# A nanobody against an HPt domain protein from Myxococcota

## The starting interface

The starting design was a 125-residue nanobody whose three CDR loops all rested on the target, an HPt domain-containing protein from Myxococcota.

Target sequence: MGPRWGIVGSVSGGLEERLAKLREGYAAKMGTKIDALEAATRDVVREGRAEDIERLWGLAHKLAGTAGSYGFEKLGEVVHEMEDLVAPFRASGAPPRPVCDGLALLMDQARTLAEP

Starting nanobody: QVQLQESGGGLVQAGGSLRLSCAASGHEFEYYGVGWFRQAPGKEREFVGAISWGGGRTSYADSVKDRFTISRDNAKNTVYLEMNNLKPEDTAVYYCAATPATGALFRAPADYAYWGQGTQVTVSS

Modelled complex:
């Protein structure tokens, strides 16, 4: 058997290259994800309808569930907090002022953490 | 707007315990993160610890970790700082501060929008 380095290195390099490709693809779509999240946040703060909150919750939930696996752990934590913050208002709408203010702060953090 | 009032300060011997309260006026206090800070004479205001909105997460300065505990009772609009095994270097004016809901447990005074007037804690040897 040739050096295990060469054989293992080729297999590990191939797997590592595939994982890097997946993360690059995820990152390439990050601008769209964050734009959608920001638009939903704005609608919640501005309109406060239950359907606005459900849309924000859904975007935050999906992003929080995937971001860590693709190397965006801190972003995942921030959007998970956004998810938790709006969850109580999914049926009623009309989040109170401190919730809206908190969402705005979290949204600013999320945009920063989503940047390459 | 939130108005904050600390209480529970006083004189205690080294090794003793105190519980400080931070009472808030108004509704919706549960959606504020709360920090405790302290300031000894001639020193800058320093971070003691923080609790997230809703109360699920806490963070502490290394100097007080395992001795101090922050909790909240949202029904009473109150956050507590339970201080155990107090030392003379814990002597300071203690302030509570609040900021809109955030998962971040901010450590800098500039991150907090609302402040109490402070309560004196004096630990004698």
């Amino acid at each position: 058997m040739g050096p295990r380095w060469g054989i293992v290195g080729s297999v590990s390099g191939g797997l590592e290259e595939r994982l890097a490709k997946l993360r690059e693809g995820y990152a390439a779509k990050m601008g769209t994800k964050i734009d959608a999240l920001e638009a939903a946040t704005r609608d919640v703060v501005r309109e406060g309808r239950a359907e606005d909150i459900e849309r924000l919750w859904g975007l935050a939930h999906k992003l929080a569930g995937t971001a860590g696996s693709y190397g965006f752990e801190k972003l995942g934590e921030v959007v998970h907090e956004m998810e938790d913050l709006v969850a109580p208002f999914r049926a009623s709408g009309a989040p109170p002022r401190p919730v809206c203010d908190g969402l705005a702060l979290l949204m600013d953090q999320a945009r920063t953490l989503a940047e390459p | 707007q939130v108005q904050l009032q600390e209480s529970g300060g006083g004189l205690v011997q080294a090794g003793g315990s105190l519980r400080l309260s931070c009472a808030a006026s108004g509704h919706e206090f549960e959606y504020y993160g709360v920090g405790w800070f302290r300031q000894a004479p001639g020193k800058e205001r320093e971070f003691v610890g923080a609790i997230s909105w809703g109360g699920g997460r806490t963070s502490y300065a290394d100097s007080v970790k395992d001795r101090f505990t922050i909790s909240r009772d949202n029904a009473k609009n109150t956050v507590y700082l339970e201080m155990n095994n107090l030392k003379p270097e814990d002597t300071a004016v203690y302030y509570c501060a609040a900021t809109p809901a955030t998962g971040a447990l901010f450590r800098a005074p500039a991150d907090y929008a609302y402040w109490g007037q402070g309560t004196q804690v004096t630990v004698s040897s």

Residues are numbered sequentially along each chain, not by an antibody scheme. All structures and binding outcomes here are computational predictions, and none was measured.

In CDR1, the binder's Glu28, Tyr31 and Tyr32 gathered around the target's Pro98. Glu28 also reached the target's Pro96, while Tyr31 covered Phe89, Pro96 and Val99. In CDR2, Trp53 lay against the target's Leu85 and hydrogen-bonded to its Glu81, which also formed a salt bridge with the binder's Arg57. In CDR3, Pro100 rested on the target's Asp101 and Leu105, and Ala101 on its Leu85.

Each trial made one or more swaps in the best design so far and was compared with it.

## CDR3 and its partners in CDR1

Trial 1 made Ala104→Val in CDR3, and predicted affinity was higher. The alanine had no steady contact with the target, and the valine only grazed the target's Glu81. Elsewhere, the binder's Arg57 gained a salt bridge to Asp84 and its Leu105 settled against Glu77 and Val78, although its Glu28 lost touch with Pro96. The branched side chain may have helped indirectly, by changing how the loop sat. Val104 was carried forward.

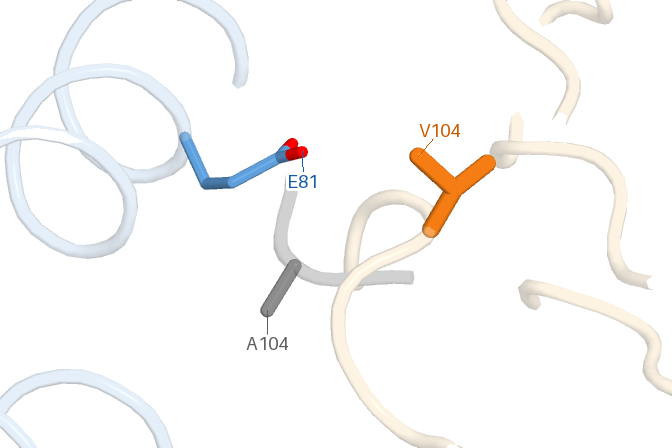
Ala104→Val near the target's Glu81, with the old binder laid onto the new pose; in the close-ups the old side chain is gray, the new one orange and the target's residues blue. Here and below, any dashes link polar atoms that lie close in one sampled model; only those that persist from model to model count as bonds in the text.

Trial 2 combined Tyr31→Gly in CDR1 with Val104→Thr and Leu105→Tyr in CDR3, and predicted affinity was much lower. No reliable pose emerged, so the new contacts were unknown. Glycine removed the ring that had covered the target's proline-rich patch, threonine made position 104 more polar, and tyrosine put a bulkier group where leucine had met the target's Glu77, Val78 and Glu81. Any of these could have contributed, and none was kept.

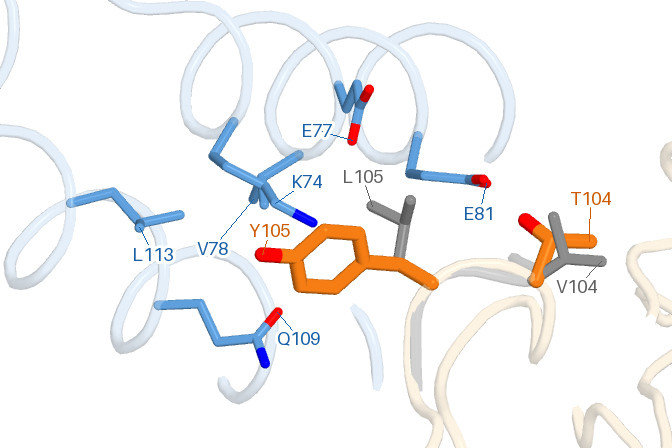
Leu105→Tyr and Val104→Thr, laid onto the earlier design's pose, with the target's Lys74, Glu77, Val78, Glu81, Gln109 and Leu113.

Trial 3 paired Tyr32→Glu with Leu105→Lys and was predicted to be strongly deleterious. Again the binder could not be placed with confidence. Lysine might seem a good match for the target's Glu77 and Glu81, but it replaced a leucine that also touched nonpolar Val78, while glutamate put a charge where a ring had met Pro98. The two effects could not be separated, and both swaps were dropped.

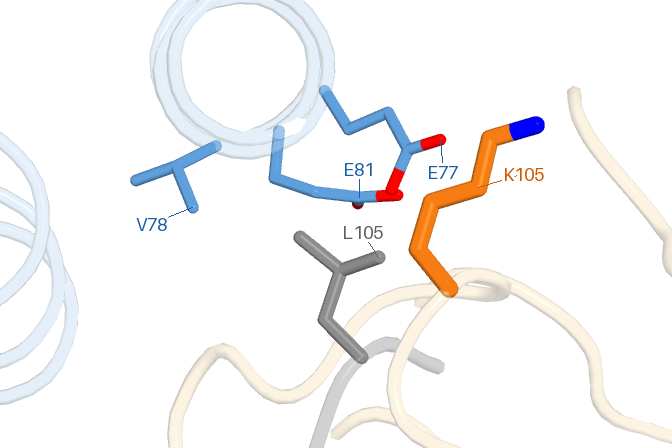
Leu105→Lys with the target's Glu77, Val78 and Glu81.

## CDR1 and the target's prolines

In trial 4, Glu28→Tyr was predicted to be roughly neutral. The glutamate had touched the target's Pro98, and the tyrosine reached Pro96 as well. The binder's Trp53 gained a hydrogen bond to Glu81 and contacts with Glu81 and Asp84. However, its Arg57 lost the salt bridge to Asp84, and its Leu105 left Glu77 and Val78. Gains and losses may have cancelled, and Glu28 stayed.

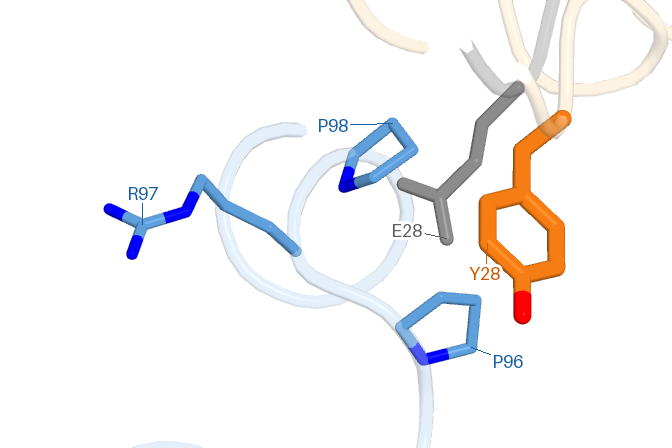
Glu28→Tyr beside the target's Pro96, Arg97 and Pro98.

Trial 5 made Tyr31→Leu and, in CDR3, Thr102→Val, and predicted affinity fell. Leucine kept the tyrosine's contacts with the target's Pro96, Pro98 and Val99 but did not reach Phe89. Valine sat more firmly against the target's Glu81 and Leu106, which threonine had only brushed along with Gly102. Losing the ring or the threonine hydroxyl could have outweighed that closer fit. Neither swap was retained.

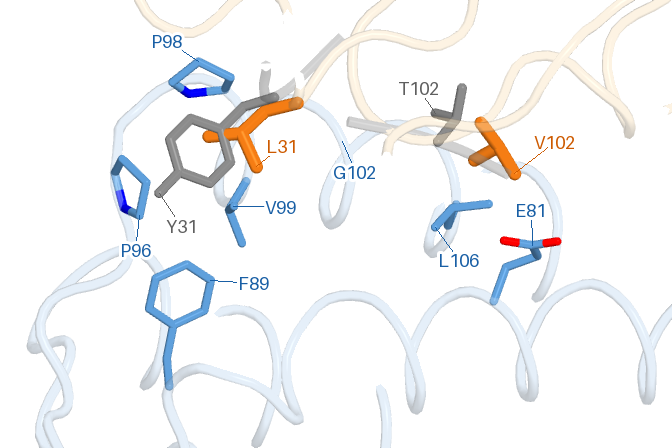
Tyr31→Leu and Thr102→Val with the target's Glu81, Phe89, Pro96, Pro98, Val99, Gly102 and Leu106.

Trial 6, Glu28→Ile, gave much lower predicted affinity and was discarded. The glutamate had rested on the target's Pro98, whereas the isoleucine variant had no dependable pose. The contacts did not explain why tyrosine was tolerated here and isoleucine was not, though branching close to the backbone may have disturbed the shape of CDR1.

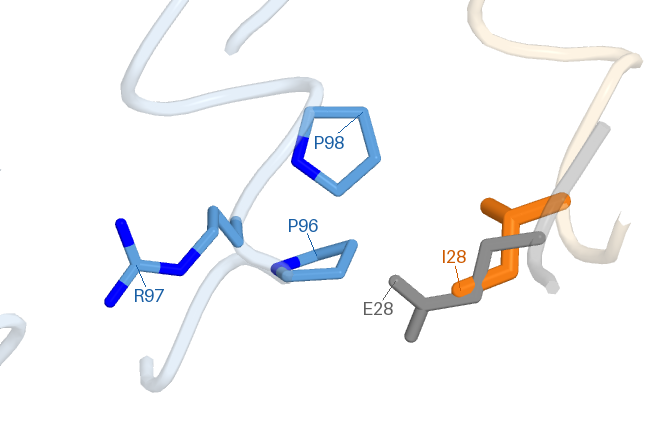
Glu28→Ile beside the target's Pro96, Arg97 and Pro98.

## The acidic helix and the loops around it

Trial 7 introduced Ser52→Arg in CDR2, which was predicted to be beneficial. Serine had made no lasting contact, but arginine formed salt bridges with the target's Glu81 and Asp84. These acids lie about one helical turn apart, so a long, positively charged side chain can reach both, which probably explained the gain. The binder's Thr102 also settled onto Leu106, while its Leu105 lost Glu77 and Val78. Arg52 joined the best design so far.

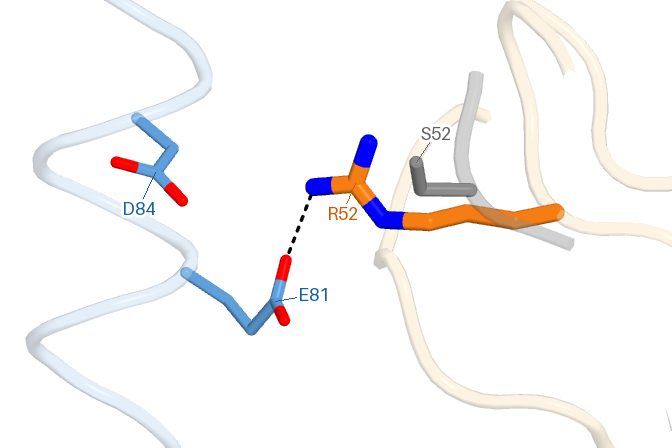
Ser52→Arg with the target's Glu81 and Asp84.

With Tyr32→Gln in trial 8, predicted affinity dropped sharply. Glutamine still touched the target's Pro98, as tyrosine had, and the only contact lost was between the binder's Thr102 and the target's Leu106. That seemed too little to explain the drop. An aromatic face suits a proline ring better than a flexible amide does, and the tyrosine may also have supported the neighbouring loops. Tyr32 stayed.

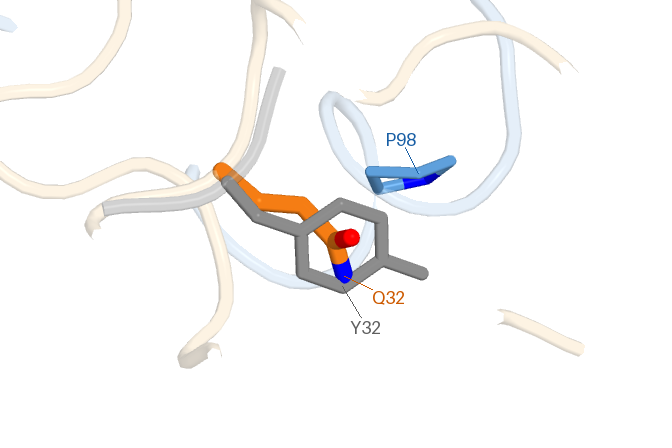
Tyr32→Gln against the target's Pro98.

Trial 9 made Ala101→Gly and Leu105→Gly in CDR3, and predicted affinity rose. Alanine had rested on the target's Leu85, whereas glycine lightly touched Glu81, Leu85, Gly102 and Leu106. The binder's position 105 had no steady contact before or after. Its Trp53 gained contact with Asp84 and its Pro100 with Gly102, while its Thr102 lost Leu106. Removing side chains may have let the loop lie closer to the helices, though neither swap was tested alone. Both glycines were carried forward.

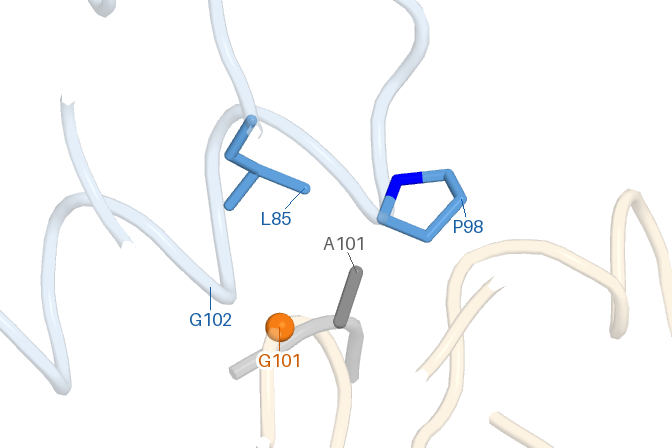
Ala101→Gly with the target's Leu85, Pro98 and Gly102.

## The aromatic residues and the nonpolar surface

Trial 10 combined Glu28→Asp with Tyr32→Lys and was predicted to be highly deleterious, leaving no trustworthy pose. Glu28 had been touching the target's Pro96 and Pro98, and Tyr32 its Pro98. Aspartate shortened one side chain, and lysine replaced the other's ring with a flexible, charged chain. The result was consistent with a need for the ring at position 32, but did not isolate it. Both swaps were dropped.

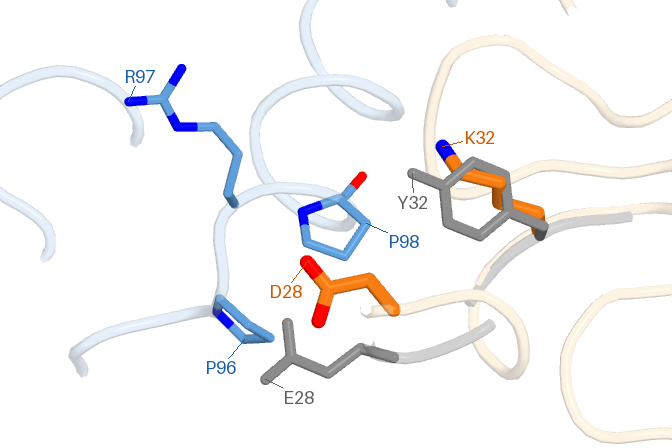
Glu28→Asp and Tyr32→Lys, laid onto the earlier design's pose, with the target's Pro96, Arg97 and Pro98.

For Trp53→Tyr in trial 11, predicted affinity was far lower. Tryptophan had hydrogen-bonded to the target's Glu81 and lain against Asp84 and Leu85. Tyrosine kept only Leu85, and the binder's Pro100 lost contact with the target's Gly102. In these surroundings, the smaller ring apparently gave up interactions without finding replacements. The swap was not adopted.

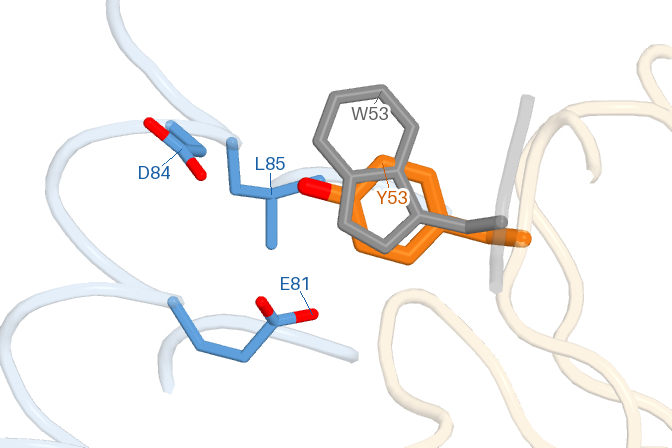
Trp53→Tyr with the target's Glu81, Asp84 and Leu85.

Trial 12 paired Trp53→Tyr with Tyr32→Met, and predicted affinity was again much lower. The pose was too uncertain to show what replaced the tryptophan's hold on the target's acidic helix or the tyrosine's on Pro98. Since Trp53→Tyr alone had already cost a great deal, the trial said little about methionine. Neither swap was kept.

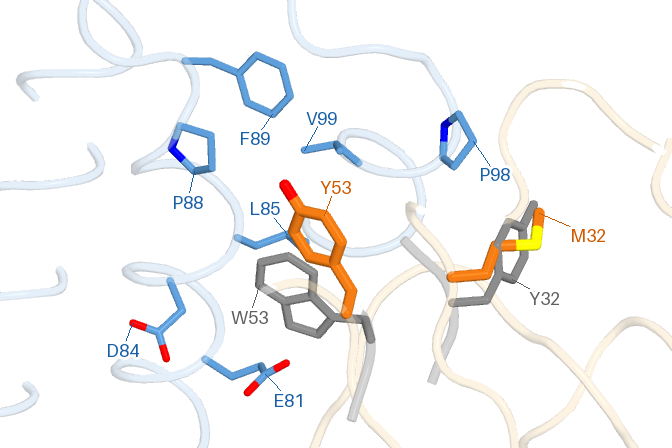
Trp53→Tyr and Tyr32→Met with the target's Glu81, Asp84, Leu85, Pro88, Phe89, Pro98 and Val99.

In trial 13, Tyr31→Lys was predicted to be strongly deleterious. Tyrosine had covered the target's Phe89, Pro96, Pro98 and Val99, and with lysine no convincing pose was found. This nonpolar patch offers a charged group no partner, and a slender chain probably could not cover it as the ring had. Tyr31 remained.

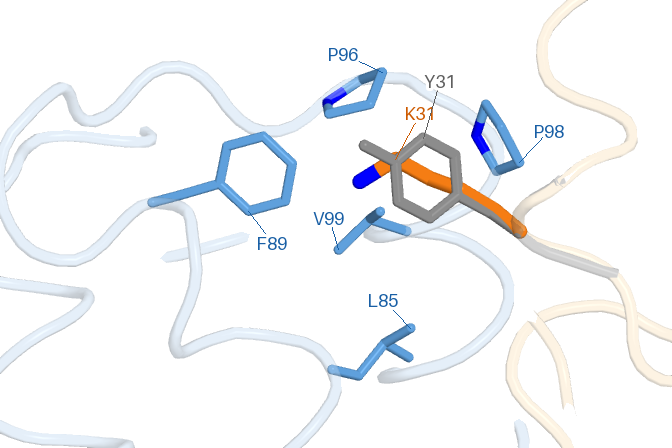
Tyr31→Lys, laid onto the earlier design's pose, with the target's Leu85, Phe89, Pro96, Pro98 and Val99.

Trial 14 made Tyr31→Val together with Pro100→Val and Asp111→His in CDR3, and predicted affinity fell steeply. The variant had no reliable placement. Besides losing the ring at position 31, it gave up a proline that had fitted against the target's Pro98, Asp101, Gly102 and Leu105 and may have stiffened CDR3. The binder's Asp111 had only brushed the target's Gln109. No single swap could be blamed, and all were discarded.

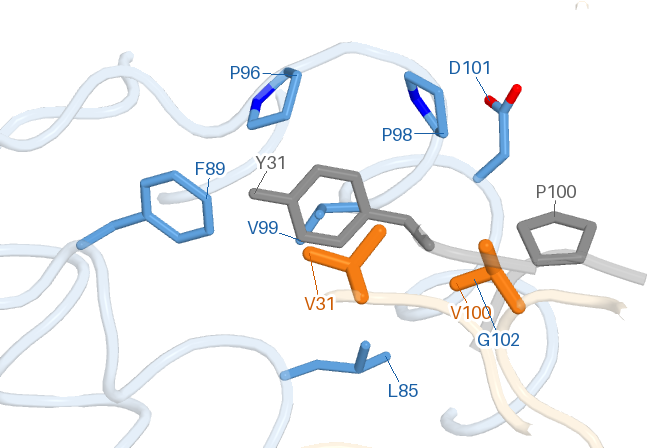
Pro100→Val and Tyr31→Val with the target's Leu85, Phe89, Pro96, Pro98, Val99, Asp101 and Gly102.

Trial 15 combined Trp53→Tyr with Thr99→Ile and Ala108→Leu in CDR3, and predicted affinity was higher. In place of the tryptophan's contacts with the target's Glu81 and Asp84, tyrosine hydrogen-bonded to the backbone of Leu85 and lay against Leu85 and Val99. Isoleucine made a firm nonpolar contact with the target's Leu105, which threonine had only grazed. Position 108 had no steady contact with either side chain.

Elsewhere, the binder's Arg52 gained contact with Leu85, and its Arg57 gained a hydrogen bond to His80 and a salt bridge to Asp84. Its Glu28 lost Pro96, its Tyr31 lost Phe89 and its Pro100 lost Gly102. Because Trp53→Tyr had been deleterious alone, the CDR3 swaps may have shifted the binder into a position that suited tyrosine, but their separate roles were unknown. All three swaps were kept.

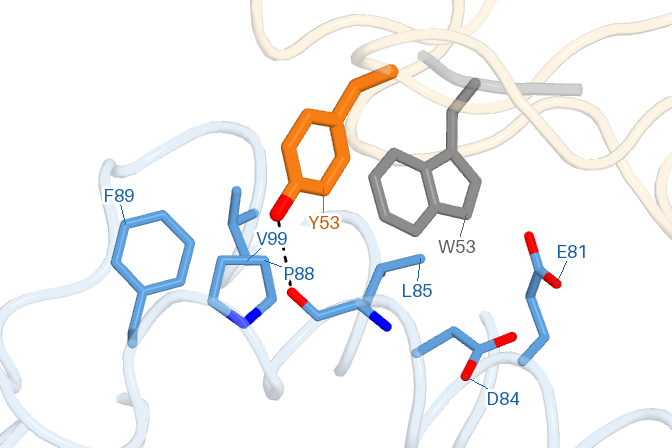
Trp53→Tyr with the target's Glu81, Asp84, Leu85, Pro88, Phe89 and Val99.

## The whole interface

The design from trial 15 was the best overall, with a confidently modelled interface and much higher predicted affinity than the start. It carried Ser52→Arg, Trp53→Tyr, Thr99→Ile, Ala101→Gly, Ala104→Val, Leu105→Gly and Ala108→Leu.

Final nanobody: QVQLQESGGGLVQAGGSLRLSCAASGHEFEYYGVGWFRQAPGKEREFVGAIRYGGGRTSYADSVKDRFTISRDNAKNTVYLEMNNLKPEDTAVYYCAAIPGTGVGFRLPADYAYWGQGTQVTVSS

In this model, the backbones of the binder's Gly101 and Gly105 hydrogen-bonded to the target's Pro98 backbone and to Gln109, respectively. The binder's Thr102 hydrogen-bonded to Glu81, and its Phe106 lay against the target's Leu105, Leu106 and Gln109. Arg57 made the salt bridges to Glu81 and Asp84, while Arg52 rested against those acids and Leu85.

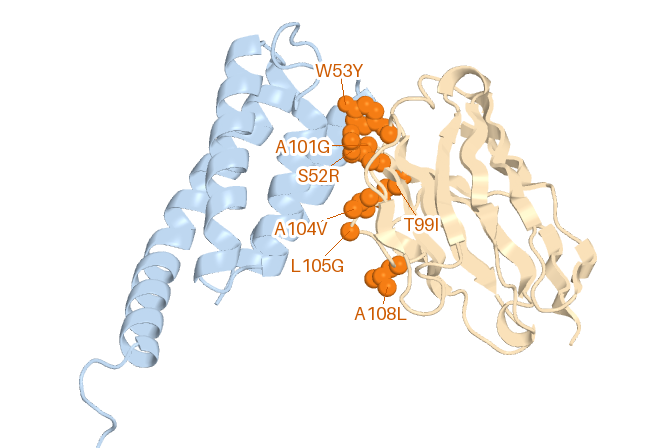
The whole final complex, with the target pale blue, the binder pale orange and the side chains that differ from the start shown as orange spheres.

## What this target wants from a binder

The predictions favored tyrosines at binder positions 31 and 32, covering the target's nonpolar patch around Pro98, and arginines at 52 and 57, facing its Glu81 and Asp84. Position 53 was best served by an aromatic ring on the target's Leu85: tryptophan in the earlier designs, and tyrosine only alongside Ile99 and Leu108. In CDR3, the favored arrangement put Ile99 and Phe106 against the target's nonpolar helix face, retained Pro100 and Thr102, and combined glycines at 101 and 105 with valine at 104.

The predictions argued against charged or smaller replacements for the binder's CDR1 tyrosines, although several were tested only in combination. They also disfavored isoleucine at position 28, where glutamate and tyrosine did about equally well, and shrinking Trp53 to tyrosine without the accompanying changes in CDR3.